Interviewer: The target is the HicB-like antitoxin of toxin-antitoxin system domain-containing protein from Peptostreptococcus.

Target sequence: MKKVFTYPIVAREVEKDWIIYIPDFEMFGGVTQAKRTRDIRKMAADYIEVAIKELHESCESIPKASKIKDVKRDDSTDYRMYVSVEIDL

Starting nanobody, numbered sequentially: DVQLVESGGGLVQPGGSLRLSCAASGFRVILYIMGWFRQAPGKEREFIGTIFGGSDSTWYAVSEKGRFTISRDNSKNTLYLQMNSLRPEDTAVYYCARPAGYDPEGRYAYWGQGTLVTVSS

Computed backbone of the complex, before any changes:
Amino acid sequence: MKKVFTYPIVAREVEKDWIIYIPDFEMFGGVTQAKRTRDIRKMAADYIEVAIKELHESCESIPKASKIKDVKRDDSTDYRMYVSVEIDL
Amino acid sequence: DVQLVESGGGLVQPGGSLRLSCAASGFRVILYIMGWFRQAPGKEREFIGTIFGGSDSTWYAVSEKGRFTISRDNSKNTLYLQMNSLRPEDTAVYYCARPAGYDPEGRYAYWGQGTLVTVSS
Repeated sequence: MKKVFTYPIVAREVEKDWIIYIPDFEMFGGVTQAKRTRDIRKMAADYIEVAIKELHESCESIPKASKIKDVKRDDSTDYRMYVSVEIDL
Repeated sequence: DVQLVESGGGLVQPGGSLRLSCAASGFRVILYIMGWFRQAPGKEREFIGTIFGGSDSTWYAVSEKGRFTISRDNSKNTLYLQMNSLRPEDTAVYYCARPAGYDPEGRYAYWGQGTLVTVSS
């Protein structure tokens, strides 16, 4: 069954790479990377998909999505955005 | 019960290659940012590179200059460091590490005991 999941993420540019933080998955790691700005959403979506499939296969709860307004910024250069992914469970 | 165990170290000739392994337990390697470090005798621990969760995306310290490759095998829950064109200066104890969680200062909390690599004629 296909379901759409939407999570806020935080992206920060570090030395020409993008570090992507996914706060609702912090307890499972919740950090990934993109080499190019245009790949930020794709790389975040890939992480979310891998994590949700791992949790589903283990019969573990899928994290509830935070609202973007409640996601903390550690640096004024942090960019917050929503990322959606459709996952076939 | 996070545990990391490095293996694959040994004696290798200059110009040779070696693959180090980091067997992980207590967490899913594919979901976590992980790093490789080394410490030569009398020196501070040096960052080698990192692999990111959810993908095979990697980031390396400039000093390694393309000789080292980080990868992982999800089915074995294991992280690898492939080292090529080895030099005597690469002689060190090599460590894998994982942060506790997201850490904006890039601190690592869990460390293996290390595996010794000796590059010598």

Designer: The structures and outcomes discussed here are computed predictions, plausible but unverified by measurement.

Interviewer: What does Leu31→Gly/Gly53→Ala/Gly54→Asn do to the nanobody?

Designer: It makes a far poorer predicted binder, with no reliable placement on the target. In the parent sequence, CDR1's Leu31 rests against target Phe28, Val50 and Ala51. Glycine gives up that hydrophobic cover, a plausible cost, though the swaps cannot be separated.

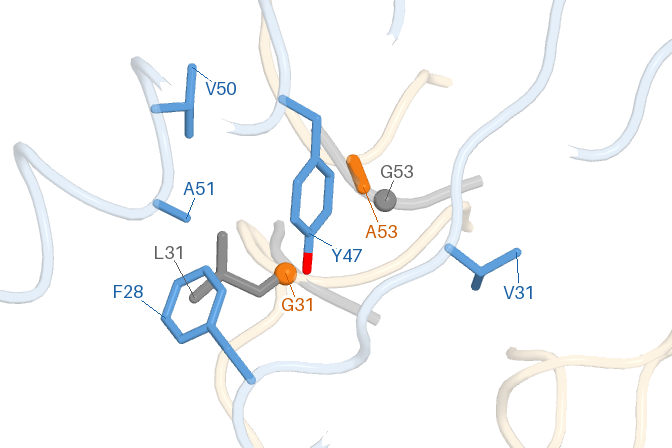
Leu31→Gly/Gly53→Ala near target Phe28, Tyr47 and Val50, with old side chains gray, new ones orange and target residues blue. Here and below, any dashes link polar atoms that lie close in one sampled model; the text goes by what most predictions agree on, which may be fewer bonds.

Interviewer: And Tyr32→Met/Gly53→Phe/Trp59→Thr?

Designer: Again the predicted binder is far poorer, and its position uncertain. The step removes rings that meet target Phe28, Gly29 and Glu15. CDR2's Gly53 lies close enough for backbone hydrogen bonds to target Val31 and Thr32, so phenylalanine may not fit.

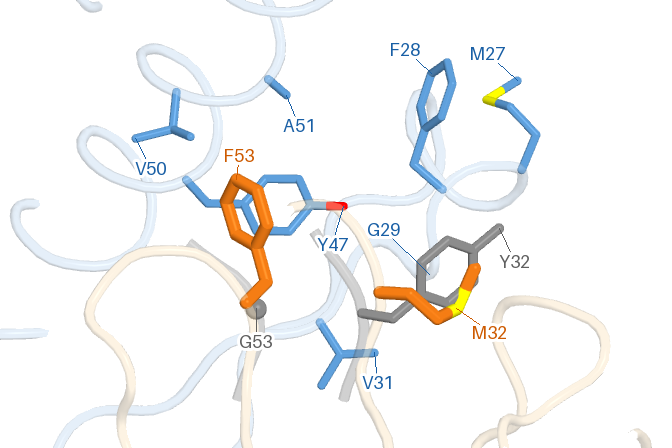
Gly53→Phe/Tyr32→Met beside target Met27, Phe28 and Val31.

Interviewer: What about Gly53→Asp/Ser55→Asn?

Designer: This is a much poorer predicted binder, without a dependable structure for the complex. Binder Ser55 only grazes the target, so I suspect position 53, where aspartate would push a charge into close quarters.

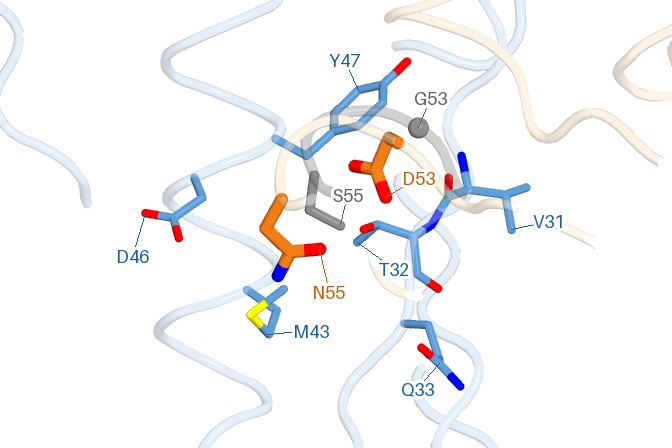
Gly53→Asp/Ser55→Asn laid onto the parent's pose, near target Thr32, Met43 and Asp46.

Interviewer: How does Ser57→Lys/Pro104→Arg fare?

Designer: It gives a far poorer predicted binder whose contacts are unclear. Binder Ser57 normally hydrogen-bonds to target Gln33, while CDR3's Pro104 sits near target Arg12. Arginine there might repel that neighbor and loosen the loop.

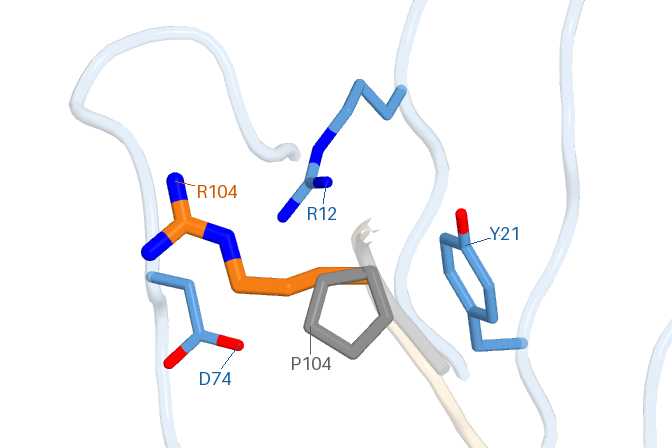
Pro104→Arg near target Arg12, Tyr21 and Asp74.

Interviewer: Next is Tyr32→Asn/Ser55→Ile/Thr58→Glu.

Designer: That is a better predicted binder, and it becomes the parent sequence. Binder Asn32 hydrogen-bonds to the target backbone at Phe28 instead of Met27. Ile55 meets target Asp46, and the unchanged binder Ile33 reaches target Val31. Together these may outweigh position 58's lost hydrogen bond to target Lys35.

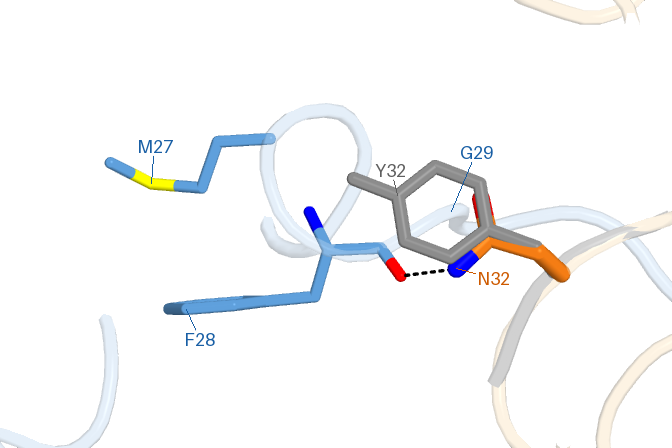
Tyr32→Asn beside target Met27, Phe28 and Gly29.

Interviewer: From there, Phe52→Ala/Ile55→Ser?

Designer: A better predicted binder results, and both swaps carry forward. CDR2 gives up Phe52's contacts with target Ile19, Thr32 and Gln33 for a light touch, and Ser55 only skims target Asp46. CDR1 loses some packing too. However, binder Thr50 gains a hydrogen bond to target Gln33, and Pro104 meets target Arg12. Less bulk may let the loops settle differently.

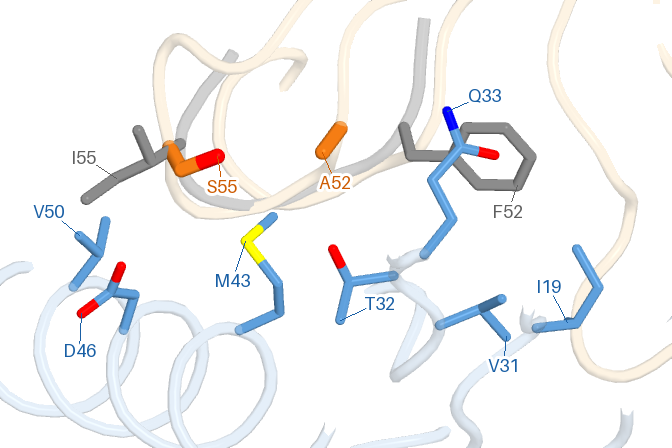
Phe52→Ala/Ile55→Ser near target Ile19, Gln33 and Asp46.

Interviewer: What happens with Leu31→Met/Ile33→Phe/Thr50→Ser?

Designer: The predicted binder is far poorer, which the contacts do not explain. Met31 still covers the target's hydrophobic patch, Phe33 adds target Ile19, and Ser50 keeps the bond to target Gln33.

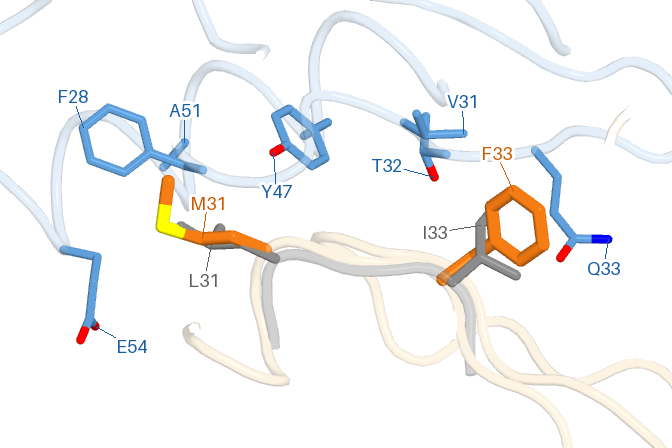
Leu31→Met/Ile33→Phe against target Phe28, Val31 and Tyr47.

Interviewer: And Asn32→Tyr/Gly53→Ala/Glu58→Thr?

Designer: This step yields a better predicted binder and the new parent sequence. Tyr32 lies across target Phe28 and Gly29, hydrogen-bonding to the latter's backbone. Ala53 keeps its backbone bond to target Thr32 and now nestles against that residue and target Tyr47, suggesting a methyl-sized space. Binder position 58 has no lasting contact either way.

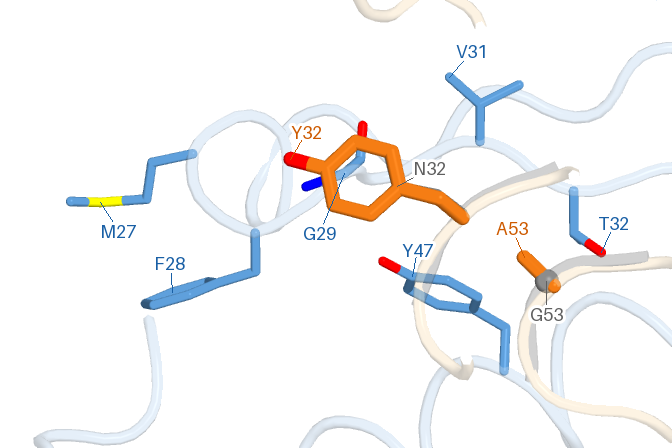
Gly53→Ala/Asn32→Tyr beside target Phe28, Gly29, Thr32 and Tyr47.

Interviewer: How about Ile33→Tyr/Ala52→Gly?

Designer: It is a much poorer predicted binder. Tyr33 covers the same target strand as isoleucine, but Gly52 loses alanine's light contact, and binder Thr50's bond to target Gln33 disappears. The larger ring or the more flexible backbone may disturb the fit.

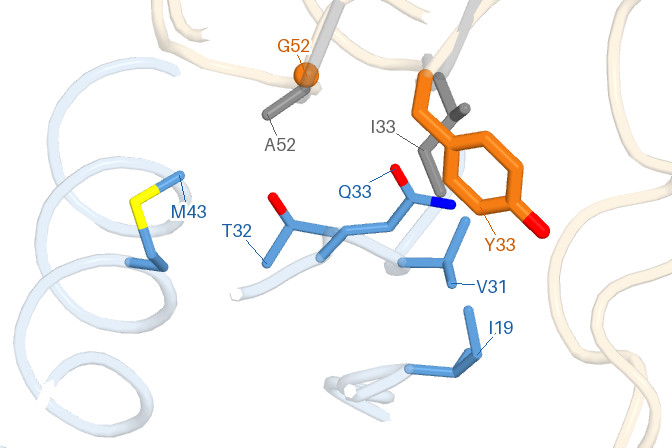
Ile33→Tyr/Ala52→Gly along target Val31, Thr32 and Gln33.

Interviewer: Then Leu31→Ile/Ala53→Tyr?

Designer: That makes a far poorer predicted binder, with no trustworthy placement. Tyrosine probably overfills the space by target Thr32 and Tyr47. Isoleucine, branching nearer the backbone than leucine, may also sit badly against the target helix.

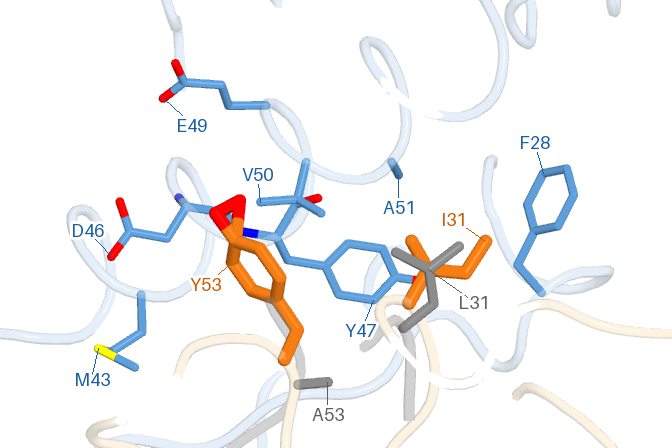
Leu31→Ile/Ala53→Tyr near target Tyr47, Val50 and Ala51.

Interviewer: What does Ser55→Arg/Ser57→Gly/Gly101→Ser give?

Designer: A poorer predicted binder. All three original residues only brush the target. Arg55 adds salt bridges to target Asp46 and Glu49, but approaches the target's positive Lys53, while binder Arg28 and Tyr102 lose packing. The new bridges apparently do not cover those costs.

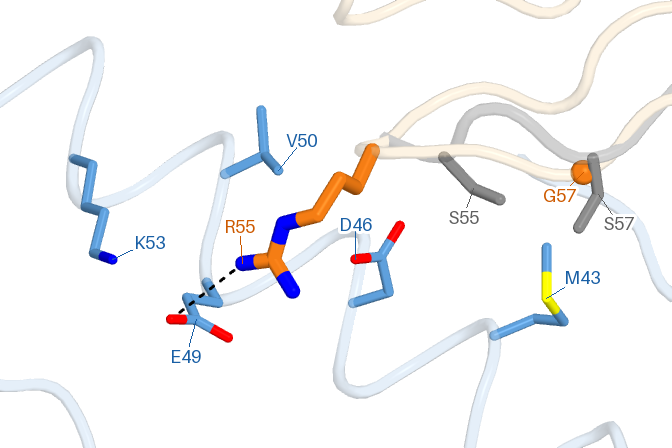
Ser55→Arg/Ser57→Gly near target Asp46, Glu49 and Lys53.

Interviewer: And Leu31→Pro/Thr50→Val?

Designer: The result is a far poorer predicted binder that cannot be placed reliably. Proline may distort the backbone that hydrogen-bonds to target Tyr47, and valine lacks the hydroxyl that threonine offers target Gln33.

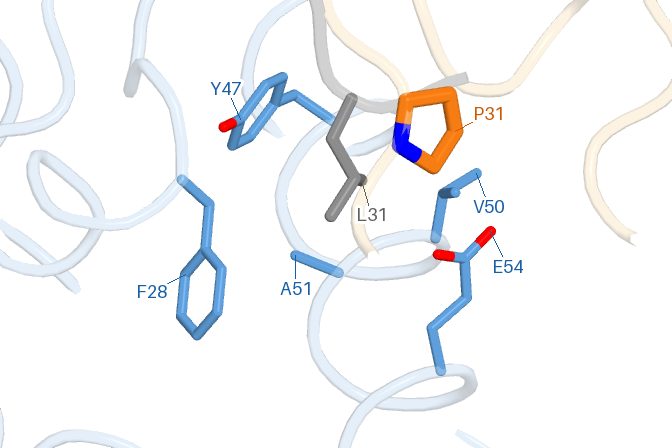
Leu31→Pro beside target Tyr47, Val50 and Ala51.

Interviewer: What about Leu31→Arg/Gly54→Ser/Trp59→Glu?

Designer: This too is a much poorer predicted binder, with uncertain contacts. Arginine would bring charge to the nonpolar surface of target Val50 and Ala51, a likely penalty. The step also removes the tryptophan lying against target Lys35 and adds a side chain beside the target helix.

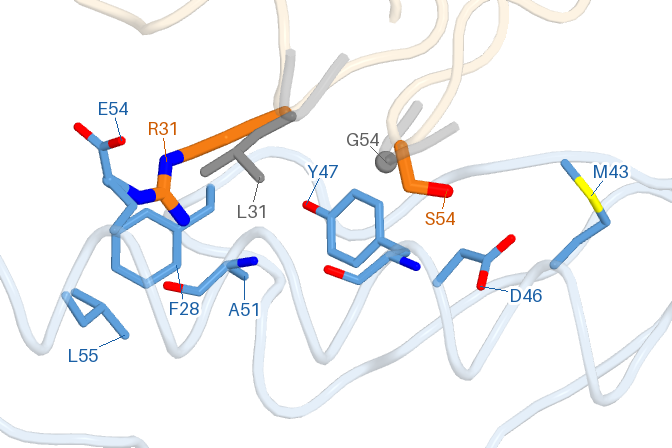
Leu31→Arg/Gly54→Ser near target Phe28, Tyr47 and Ala51.

Interviewer: How does Tyr32→Phe/Ala52→Phe/Tyr102→Phe turn out?

Designer: As a far poorer predicted binder. Phe32 loses the hydrogen bond to target Gly29, and Phe102 no longer reaches target Ile19. With Phe52 back against target Gln33, binder Thr50's bond to that residue goes, consistent with crowding by the ring.

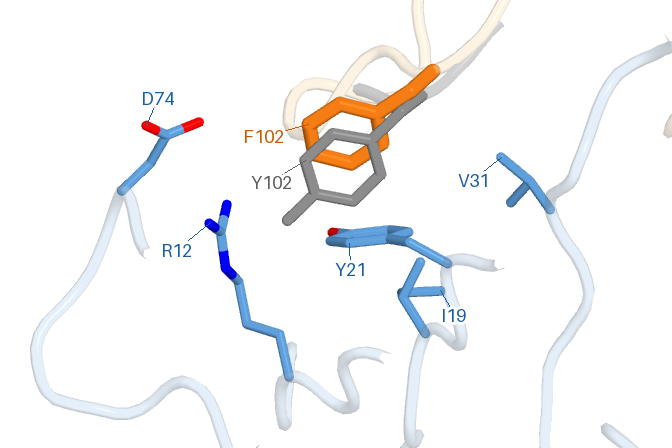
Tyr102→Phe near target Ile19, Tyr21 and Val31.

Interviewer: Next comes Arg28→His/Gly54→Val/Tyr102→Met.

Designer: The predicted binder is much poorer. His28 offers only hydrogen bonds where arginine forms salt bridges with target Glu54 and Glu60. Val54 presses against the target helix, and Met102 leaves target Ile19 for other neighbors. Binder Thr50 and Trp59 also lose contacts, suggesting a shifted fit.

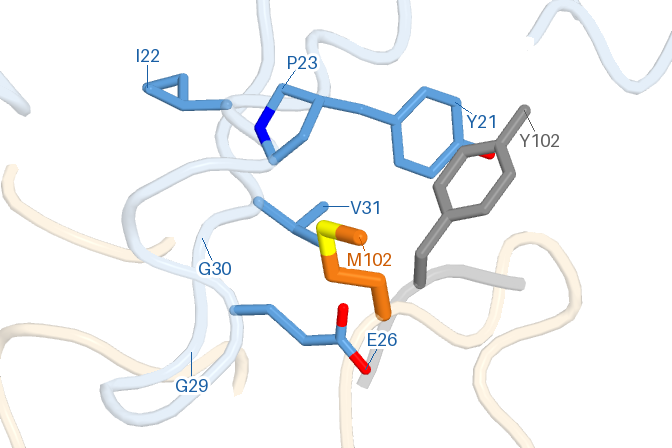
Tyr102→Met beside target Tyr21, Pro23, Glu26 and Val31.

Interviewer: And Thr58→Ala/Tyr102→Trp?

Designer: It is about as good a predicted binder, and the parent sequence stays. Trp102 preserves the contacts with target Ile19, Tyr21 and Val31 and adds Arg12, so a larger ring seems acceptable. Binder position 58 remains out of steady contact.

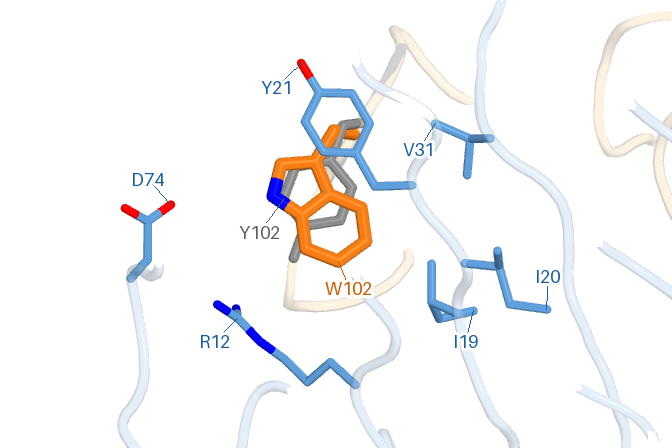
Tyr102→Trp near target Arg12, Ile19, Tyr21 and Val31.

Interviewer: What follows from Ser57→Tyr/Trp59→Asn/Tyr102→Gln?

Designer: A poorer predicted binder, despite new contacts. Tyr57 spreads over target Gln33 to Lys35, Asn59 hydrogen-bonds to target Asp17, and Gln102 bonds to the target backbone. These may not repay the lost aromatic packing against target Lys35 and Ile19.

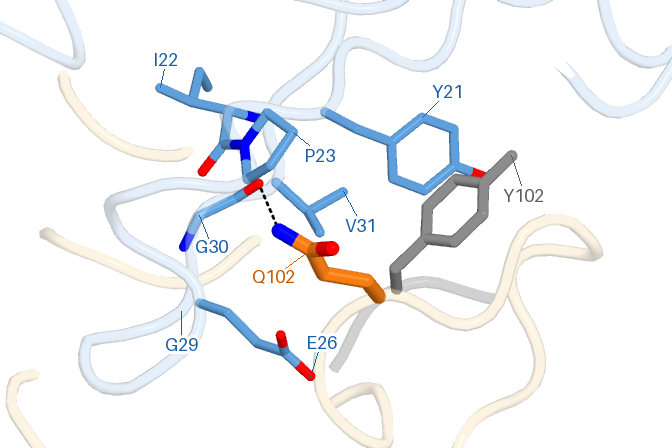
Tyr102→Gln beside target Tyr21, Ile22 and Gly30.

Interviewer: And Thr58→Glu/Tyr102→Val?

Designer: That is a poorer predicted binder. Val102 touches target Glu26 and Val31 but misses Ile19 and Tyr21, and binder Pro104 leaves target Arg12. Since position 58 stays disengaged, the missing ring is the likelier cause.

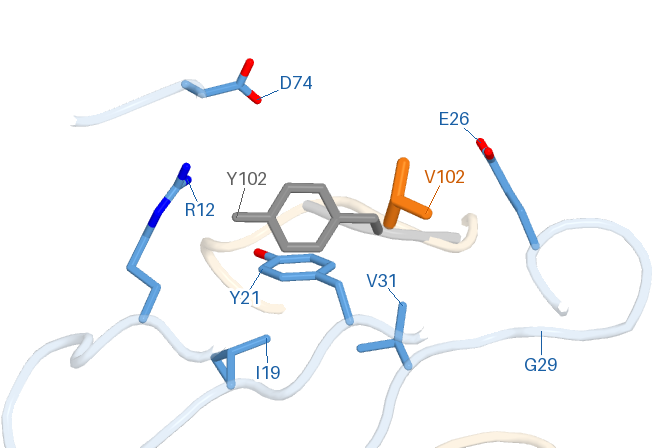
Tyr102→Val near target Ile19, Tyr21, Glu26 and Val31.

Interviewer: Which design ranks highest overall?

Designer: The parent sequence from the Asn32→Tyr/Gly53→Ala/Glu58→Thr step: DVQLVESGGGLVQPGGSLRLSCAASGFRVILYIMGWFRQAPGKEREFIGTIAAGSDSTWYAVSEKGRFTISRDNSKNTLYLQMNSLRPEDTAVYYCARPAGYDPEGRYAYWGQGTLVTVSS

It is a far better predicted binder than the start, with a confidently modelled interface. Only Phe52→Ala/Gly53→Ala separates them, because the other accepted swaps revert.

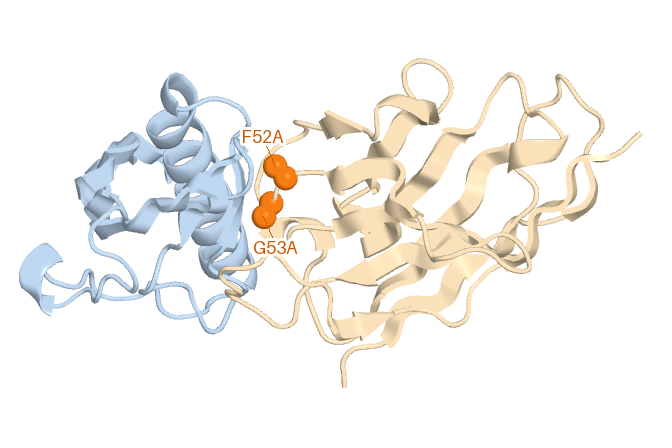
The whole complex, with the target pale blue, the binder pale orange and Phe52→Ala/Gly53→Ala as orange spheres.

Interviewer: So what does this target want from a binder?

Designer: The predictions favor alanines at binder positions 52 and 53, beside target Thr32, with Thr50 hydrogen-bonding to target Gln33 and Trp59 against target Lys35.

In CDR1, they favor Arg28 pairing with target Glu54 and Glu60, nonpolar Ile30 and Leu31 on the helix around target Val50, Tyr32 on the loop at target Phe28, and Ile33 along the adjoining strand. Framework Asn74 adds a hydrogen bond to target Glu54. In CDR3, they favor tyrosine or tryptophan at 102, spanning target Ile19, Tyr21 and Val31.

They argue against a ring at binder position 52, bulk or charge at 53, and replacing Leu31 or Gly54, though these are inferences from grouped swaps. Extra salt bridges or hydrogen bonds do not appear to help when existing packing is lost with them.